The target is a DUF6166 domain-containing protein from the Bacillus cereus group.

Target sequence: MIAVKLSRTKDGDAVVEGVEHKMKYHSPSGFEFGYGGSGPADLAYNILLKYVKNMDIISTKYQQFKWDVIAAIPETGGVITVETIRDWVKVNIPEVDVDTLTWG

Starting minibinder: MKKKRYRASIQNYETGERFIKEYASYEKALKDFTNKNVITLVDLETGEVYFIGDLYTKEEYERILNR

Predicted complex (target, then binder):
Amino acid sequence: MIAVKLSRTKDGDAVVEGVEHKMKYHSPSGFEFGYGGSGPADLAYNILLKYVKNMDIISTKYQQFKWDVIAAIPETGGVITVETIRDWVKVNIPEVDVDTLTWG
Amino acid sequence: MKKKRYRASIQNYETGERFIKEYASYEKALKDFTNKNVITLVDLETGEVYFIGDLYTKEEYERILNR
């Protein structure tokens, strides 16, 4: 199941579908991917916020999610599945029981 | 030369060093699963990103890629 789709316009601008930019801690101008910057940090935060919904936990983990997942995406784009996010949370946020969360 | 199909983000367990490696086939990528910490794997043809980390055994990885 696709959770987030990442692409770019002709001009190279990031297009991110499947997650809202609710929390704008690092980059008020938008999401980015494929590297470890401020746009990617906000993307990582907001992806985790959609599913984990505990800002205290997310605040300690989103930078790791940025480096593990967001920075690995090719500059041309990619797809992040719900399964990838759930598996990452299961391994890296063991204090959360992934079976109690909503993944649909 | 064969086009690369997969891209891995890898962390060396001993040094902590992170680097990118690309492969023409899943069989070549499987060799690194036994020797290195593969964090993510991207199928460059479909754009799908897989989290691998310490989660997947060799058999699970083969199941993911056996399409």
């Amino acid at each position: 199941m696709i959770a987030v789709k990442l692409s770019r316009t002709k001009d190279g601008d990031a297009v991110v579908e499947g997650v809202e930019h609710k929390m704008k801690y690092h980059s008020p101008s938008g999401f980015e991917f494929g590297y470890g910057g401020s746009g990617p940090a906000d993307l990582a935060y907001n992806i985790l916020l959609k599913y984990v919904k505990n800002m205290d936990i997310i605040s300690t983990k989103y930078q790791q999610f940025k480096w593990d997942v967001i920075a690995a995406i090719p500059e041309t784009g990619g797809v992040i599945t719900v399964e990838t996010i759930r598996d990452w949370v299961k391994v890296n946020i063991p204090e959360v029981d992934v079976d109690t969360l909503t993944w649909g | 030369m064969k086009k690369k199909r997969y891209r891995a983000s890898i962390q060396n367990y001993e040094t902590g060093e992170r680097f990118i490696k690309e492969y023409a086939s899943y069989e070549k990528a499987l060799k690194d699963f036994t020797n290195k910490n593969v964090i993510t794997l991207v199928d460059l043809e479909t754009g799908e990103v897989y989290f691998i980390g310490d989660l997947y055994t060799k058999e699970e990885y083969e199941r993911i890629l056996n399409r």

All structures and binding effects described here are computed predictions, not measurements.

The first trial puts glutamate in place of the binder's Arg7 and glutamine in place of its Arg18, which rest on target Pro74 and Trp67 respectively. Which is predicted to bind more tightly, this variant or the starting design? The starting design, which remains the baseline, the best design so far. The variant has no reliable placement, perhaps because a more negative binder suits the surface near target Asp68 poorly.

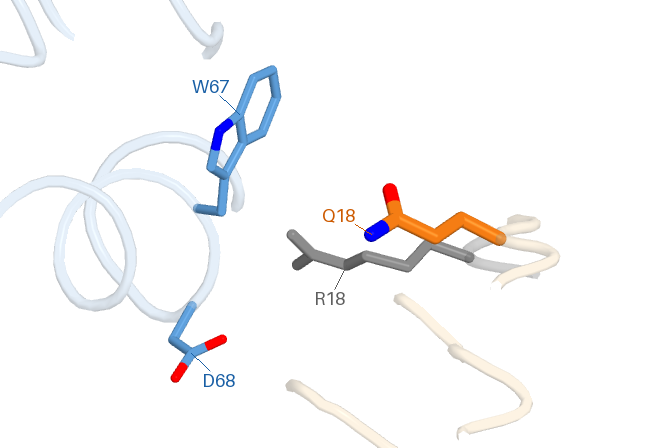
Glutamine in place of Arg18, overlaid on the earlier pose near target Trp67 and Asp68, with the old side chain gray, the new orange and target residues blue. Throughout, dashed lines are the polar contacts of just the one model drawn; the text follows the consensus of the predictions, so the two can differ.

Binder Thr40 touches target Ala72, while binder Gly47 and Val49 form backbone hydrogen bonds with target Val79, and Val49 another with target Thr84. Could asparagine, threonine and methionine in their respective places boost binding? No, predicted binding falls, and the binder's position becomes uncertain. Disturbed strand pairing is one possible cause.

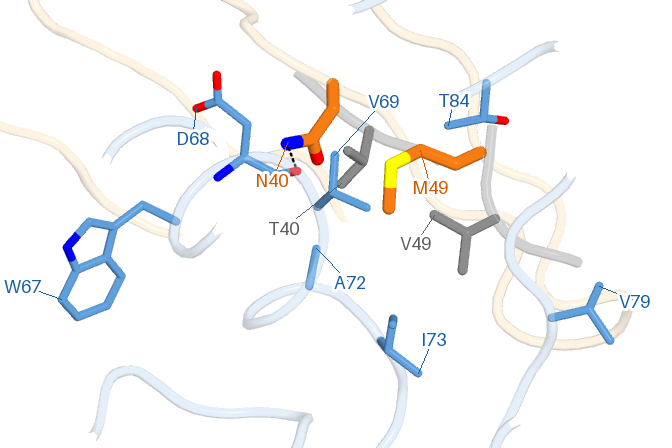
Methionine in place of Val49 and asparagine in place of Thr40, near target Ala72, Val79 and Thr84.

Binder Phe51 lies against target Asp87, Trp88 and Val91. Is a colleague right that valine in its place weakens binding? Yes, according to the prediction, which finds no convincing complex. Valine is probably too short to cover this largely hydrophobic patch of helix.

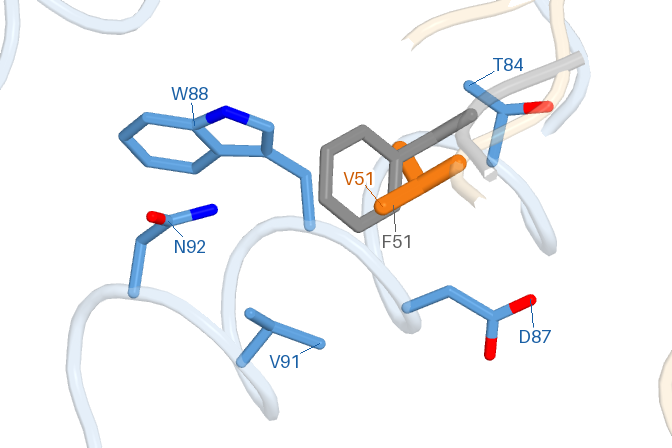
Valine in place of Phe51, beside target Asp87, Trp88 and Val91.

Is it bad news to put tryptophan in place of binder Phe51, on that same patch, with arginine in place of Thr40, against target Ala72? Yes, predicted binding is weaker, with no dependable docking. Either larger side chain might crowd the interface.

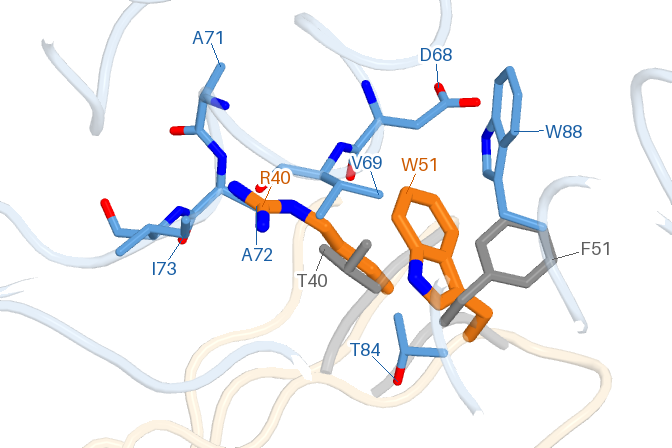
Tryptophan in place of Phe51 and arginine in place of Thr40, overlaid on the earlier pose near target Ala72 and Trp88.

Leucines go in place of binder Ser9, which grazes target Ala72, and binder Ala29, a helix residue without steady target contact. Does the variant or the baseline bind more tightly? The variant is predicted to, and becomes the baseline. Binder Leu9 meets target Asp68, and binder Ile20 and Val49 gain contacts with target Ala72 and Ile73 respectively, while binder Arg18 leaves target Trp67. Leu9 plausibly fills space that serine leaves open, though Leu29 may also help by stabilizing its helix.

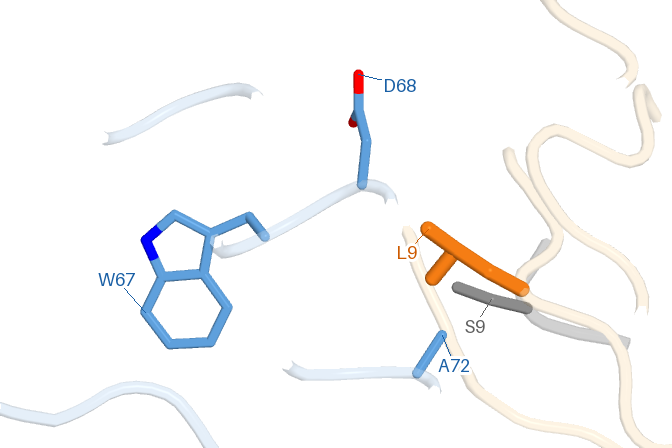
Leucine in place of Ser9, near target Trp67, Asp68 and Ala72.

Binder Thr40 now hydrogen-bonds to the backbone of target Asp68 besides touching Ala72, and binder Tyr50 brushes target Thr84. Could valine in place of Thr40 and tryptophan in place of Tyr50 strengthen binding? No, predicted binding drops sharply, and no clear arrangement emerges. Valine resembles threonine in shape but lacks its hydroxyl, a plausible cause that cannot be separated from the tryptophan's effect.

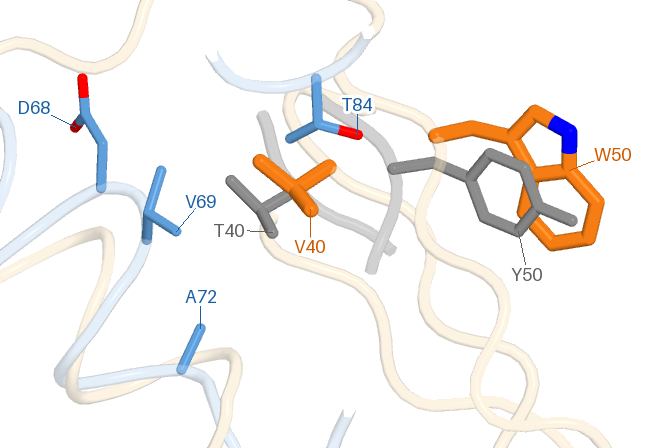
Tryptophan in place of Tyr50 and valine in place of Thr40, overlaid on the earlier pose near target Asp68 and Thr84.

Binder Arg7 hydrogen-bonds to the backbone of target Ala72 and rests on Pro74; binder Gly47 pairs with target Val79, and binder Phe51 covers the target's Trp88 patch. Is it true that tyrosine, leucine and valine in their respective places bind more poorly? Yes, far more poorly in the prediction, with no trustworthy placement. Val51 is already unfavorable alone, and the other substitutions may add to the loss.

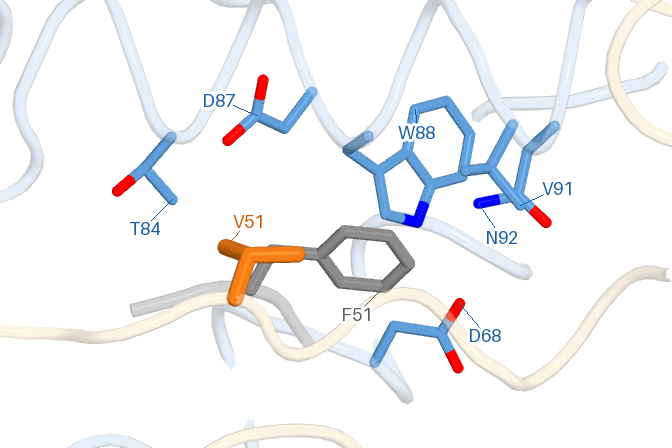
Valine in place of Phe51, overlaid on the earlier pose near target Asp87, Trp88 and Val91.

In the baseline, binder Arg18 forms a salt bridge with target Asp68. Is leucine in its place bad news? Yes, modelled binding is far weaker, and the complex is poorly defined. Leucine offers neither charge nor side-chain hydrogen bonds, suggesting that this polar link matters.

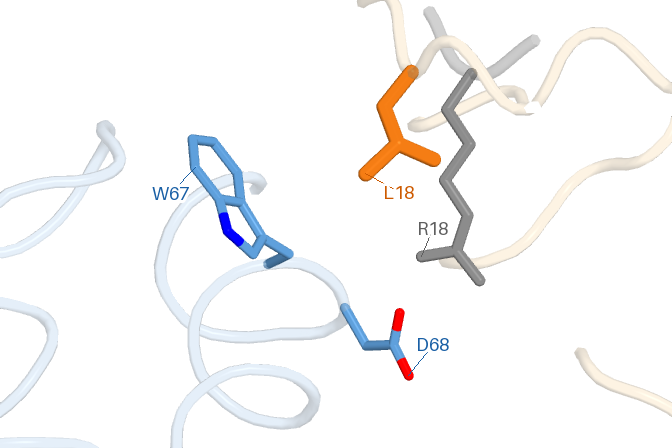
Leucine in place of Arg18, near target Trp67 and Asp68.

Isoleucine goes in place of Glu48, which sits in the binder's pairing strand against target Thr81. Which design holds the target more tightly? The prediction favors the variant, now the baseline. Ile48 only skims target Val79 and Thr81, and binder Val49 loses contact with target Ile80, so contacts do not explain the gain. Isoleucine's preference for strands may steady this edge.

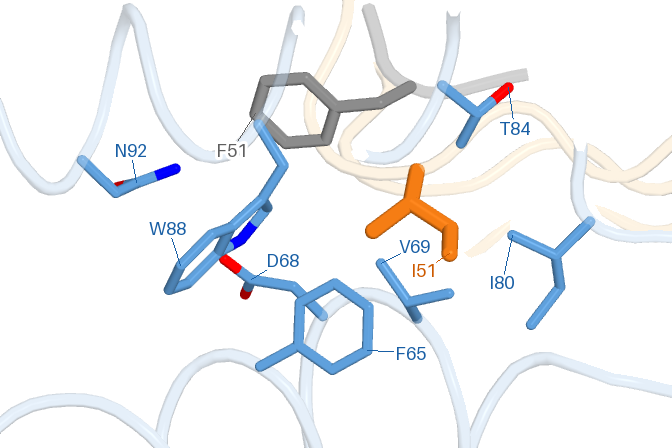
Isoleucine in place of Phe51, overlaid on the earlier pose near target Val69, Ile80 and Trp88.

That illustration belongs to a trial that precedes the Ile48 substitution, when the baseline still has Glu48. There, isoleucines go in place of binder Arg7, on target Ala72 and Pro74, and binder Phe51, on the target's Trp88 patch. Could they boost binding? No, predicted binding is far weaker, without a settled placement. Isoleucine supplies neither arginine's hydrogen bond nor phenylalanine's broad ring, and either loss could matter, so only Ile48 is carried forward from these two trials.

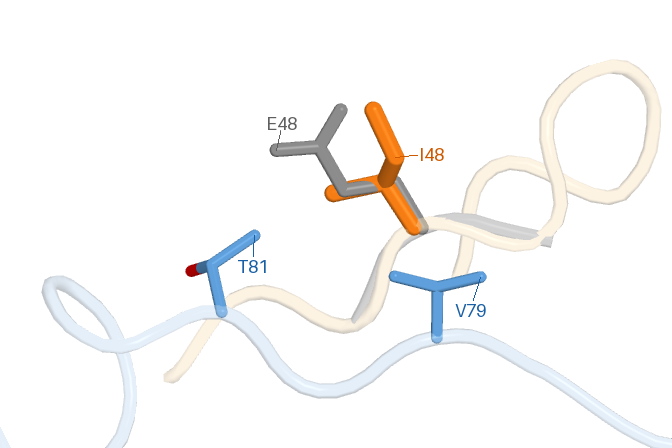
Isoleucine in place of Glu48, near target Val79 and Thr81.

Is a colleague right to expect poorer binding with lysine in place of binder Ile48, which lightly touches target Val79 and Thr81? Yes, computed binding weakens, even though Lys48 settles against target Thr81. Both charged residues trail isoleucine, which suggests that a branched, hydrophobic side chain matters more here than that contact.

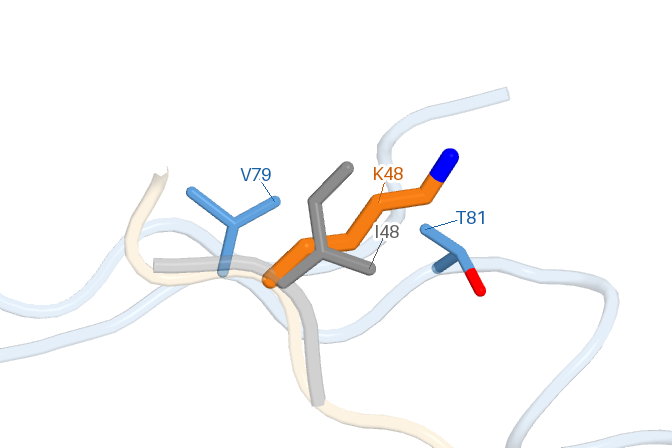
Lysine in place of Ile48, near target Val79 and Thr81.

Does phenylalanine in place of binder Thr40, which bonds to the backbone of target Asp68 and touches Ala72, spell trouble? Yes, predicted binding falls steeply, and the binder cannot be placed reliably. The ring cannot make that hydrogen bond and is probably too bulky so near the target helix.

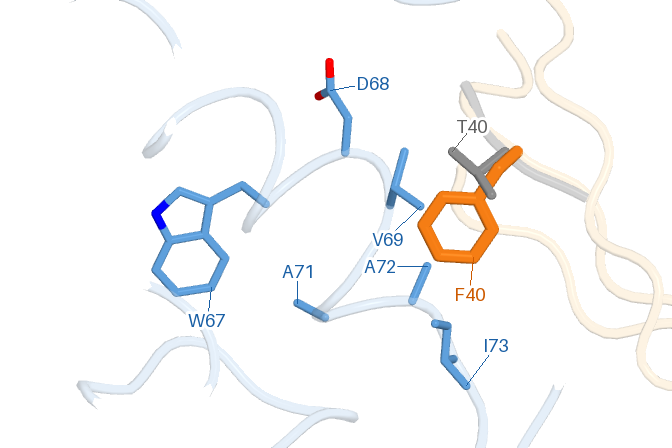
Phenylalanine in place of Thr40, overlaid on the earlier pose near target Asp68 and Ala72.

Binder Leu9 nestles against target Asp68 and Ala72. Which binds more tightly, the baseline or a variant with phenylalanine in its place? The baseline is expected to. Phe9 keeps only the Asp68 contact, and binder Val49 loses target Ile73. The rigid ring seems to fit less well than leucine.

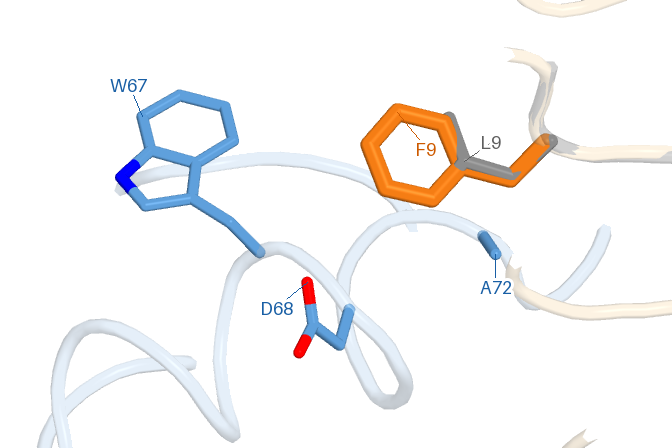
Phenylalanine in place of Leu9, near target Trp67, Asp68 and Ala72.

Histidine goes in place of binder Arg7, which bonds to the backbone of target Ala72 and touches Pro74. With it come lysine in place of Glu14 and leucine in place of Tyr26, neither in steady contact with the target. Could they boost binding? Yes, predicted binding improves greatly, and all three enter the baseline.

His7 keeps both of arginine's contacts, while Lys14 and Leu26 make no lasting ones. Binder Arg18 gains a hydrogen bond to the backbone of target Trp67, and binder Val49 and Arg67 reach target Ile80 and Glu83 respectively. Binder Ile20 and Leu44 release target Ala72 and Pro74. The binder may be seated better, but no single substitution can take the credit.

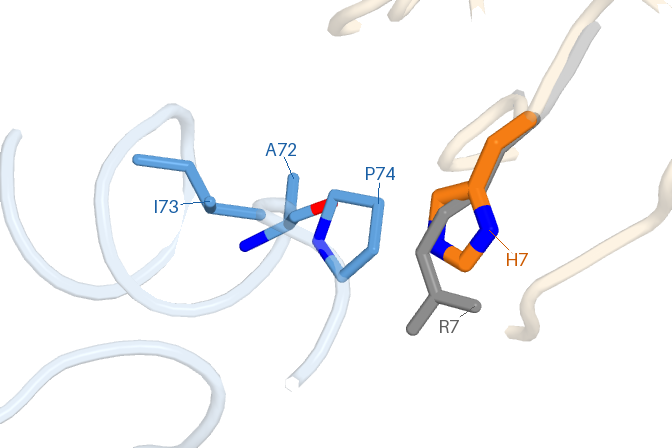
Histidine in place of Arg7, near target Ala72, Ile73 and Pro74.

Binder Asn12 and Tyr56 have no steady target contact in this baseline. Is it true that aspartate and histidine in their respective places weaken binding? No, predicted binding is comparable, and the baseline stands. Neither new residue engages the target, which probably explains the tolerance.

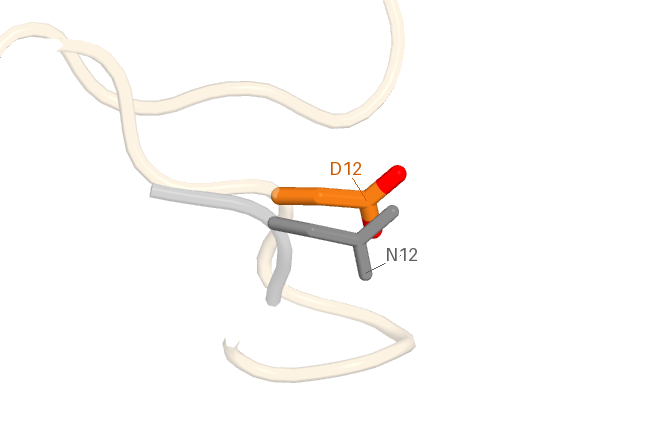
Aspartate in place of Asn12, with no target residue close enough to draw.

Binder Tyr13, in a loop, and Tyr61 and Glu62, in the second helix, also lack steady target contacts. Are leucine, isoleucine and leucine in their respective places bad news? Yes, modelled binding declines. The new residues stay off the target, but binder Arg18 loses its bond to target Trp67, and binder Arg67 loses target Glu83 and a salt bridge with Asp87. Binder Leu44 regains target Pro74, and binder Leu55 meets target Asp87 and Val91, apparently without compensating. Altered packing within the binder may displace its tail.

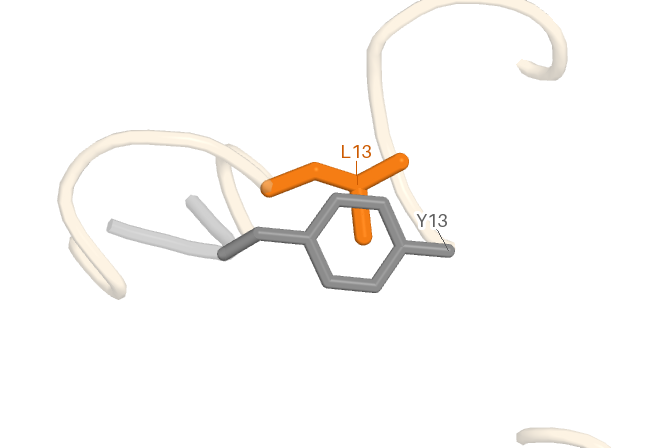
Leucine in place of Tyr13, with no target residue close enough to draw.

Valine goes in place of Ala24, a binder loop residue without lasting target contact. Which design binds more tightly? Neither; the predictions look equivalent, and the baseline is kept. Val24 also stays clear of the target, and the loop seems to accommodate it.

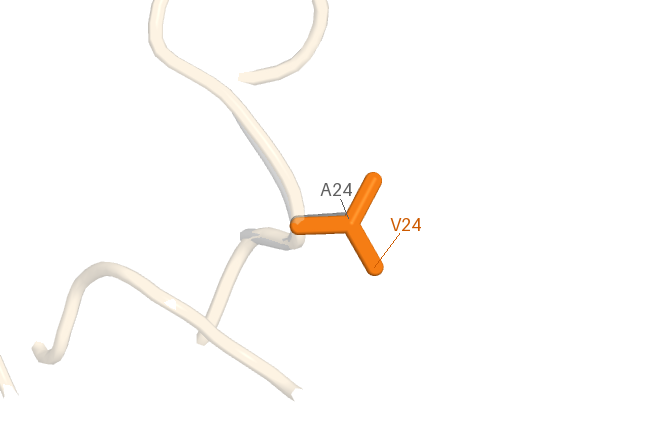
Valine in place of Ala24, with no target residue close enough to draw.

Could serine in place of Val38, another binder loop residue without lasting target contact, improve binding? No, predicted binding is far weaker. Ser38 makes no steady contact either, yet binder Ile39, Phe51 and Arg67 lose their packing against target Asp68, Asp87 and Glu83 respectively, while binder Arg18 gains packing against target Trp67. Valine may brace the loop that positions the neighboring strand.

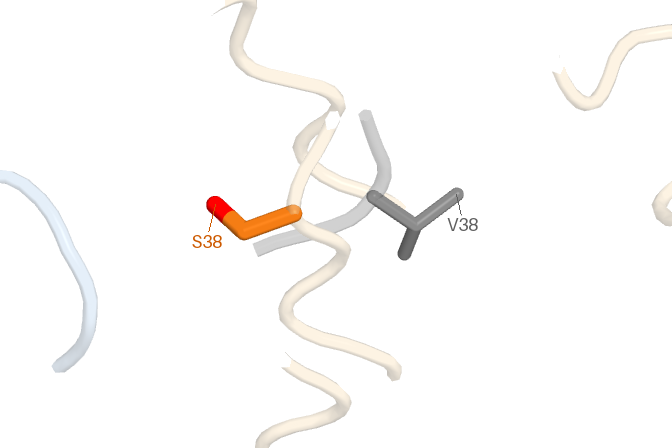
Serine in place of Val38, with the old binder overlaid on the new pose and no target residue close enough to draw.

The best design overall carries His7, Leu9, Lys14, Leu26, Leu29 and Ile48, and is predicted to bind far better than the starting design, with a confidently modelled interface.

Final sequence: MKKKRYHALIQNYKTGERFIKEYASLEKLLKDFTNKNVITLVDLETGIVYFIGDLYTKEEYERILNR

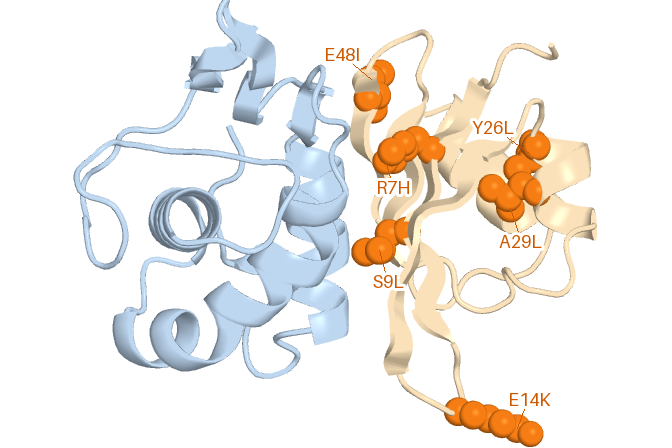
The final complex, with the target pale blue, the binder pale orange and side chains that differ from the start as orange spheres.

For this target, the predictions favor a binder strand that pairs with target Val79 through Gly47 and Val49, with isoleucine rather than a charged residue between them. They favor phenylalanine at binder position 51 against target Asp87, Trp88 and Val91, and a small hydrogen-bond donor, threonine, at position 40 beside the backbone of target Asp68. Leucine suits binder position 9, while histidine at 7 can bond to the backbone of target Ala72 and join binder Val42 on target Pro74. Arginines at binder positions 18 and 67 supply salt bridges to target Asp68 and Asp87.

The predictions disfavor phenylalanine at binder positions 9 and 40, valine at 51 and leucine at 18. They also disfavor serine in place of the binder's Val38, a hydrophobic residue that appears to support the interface without steadily touching the target.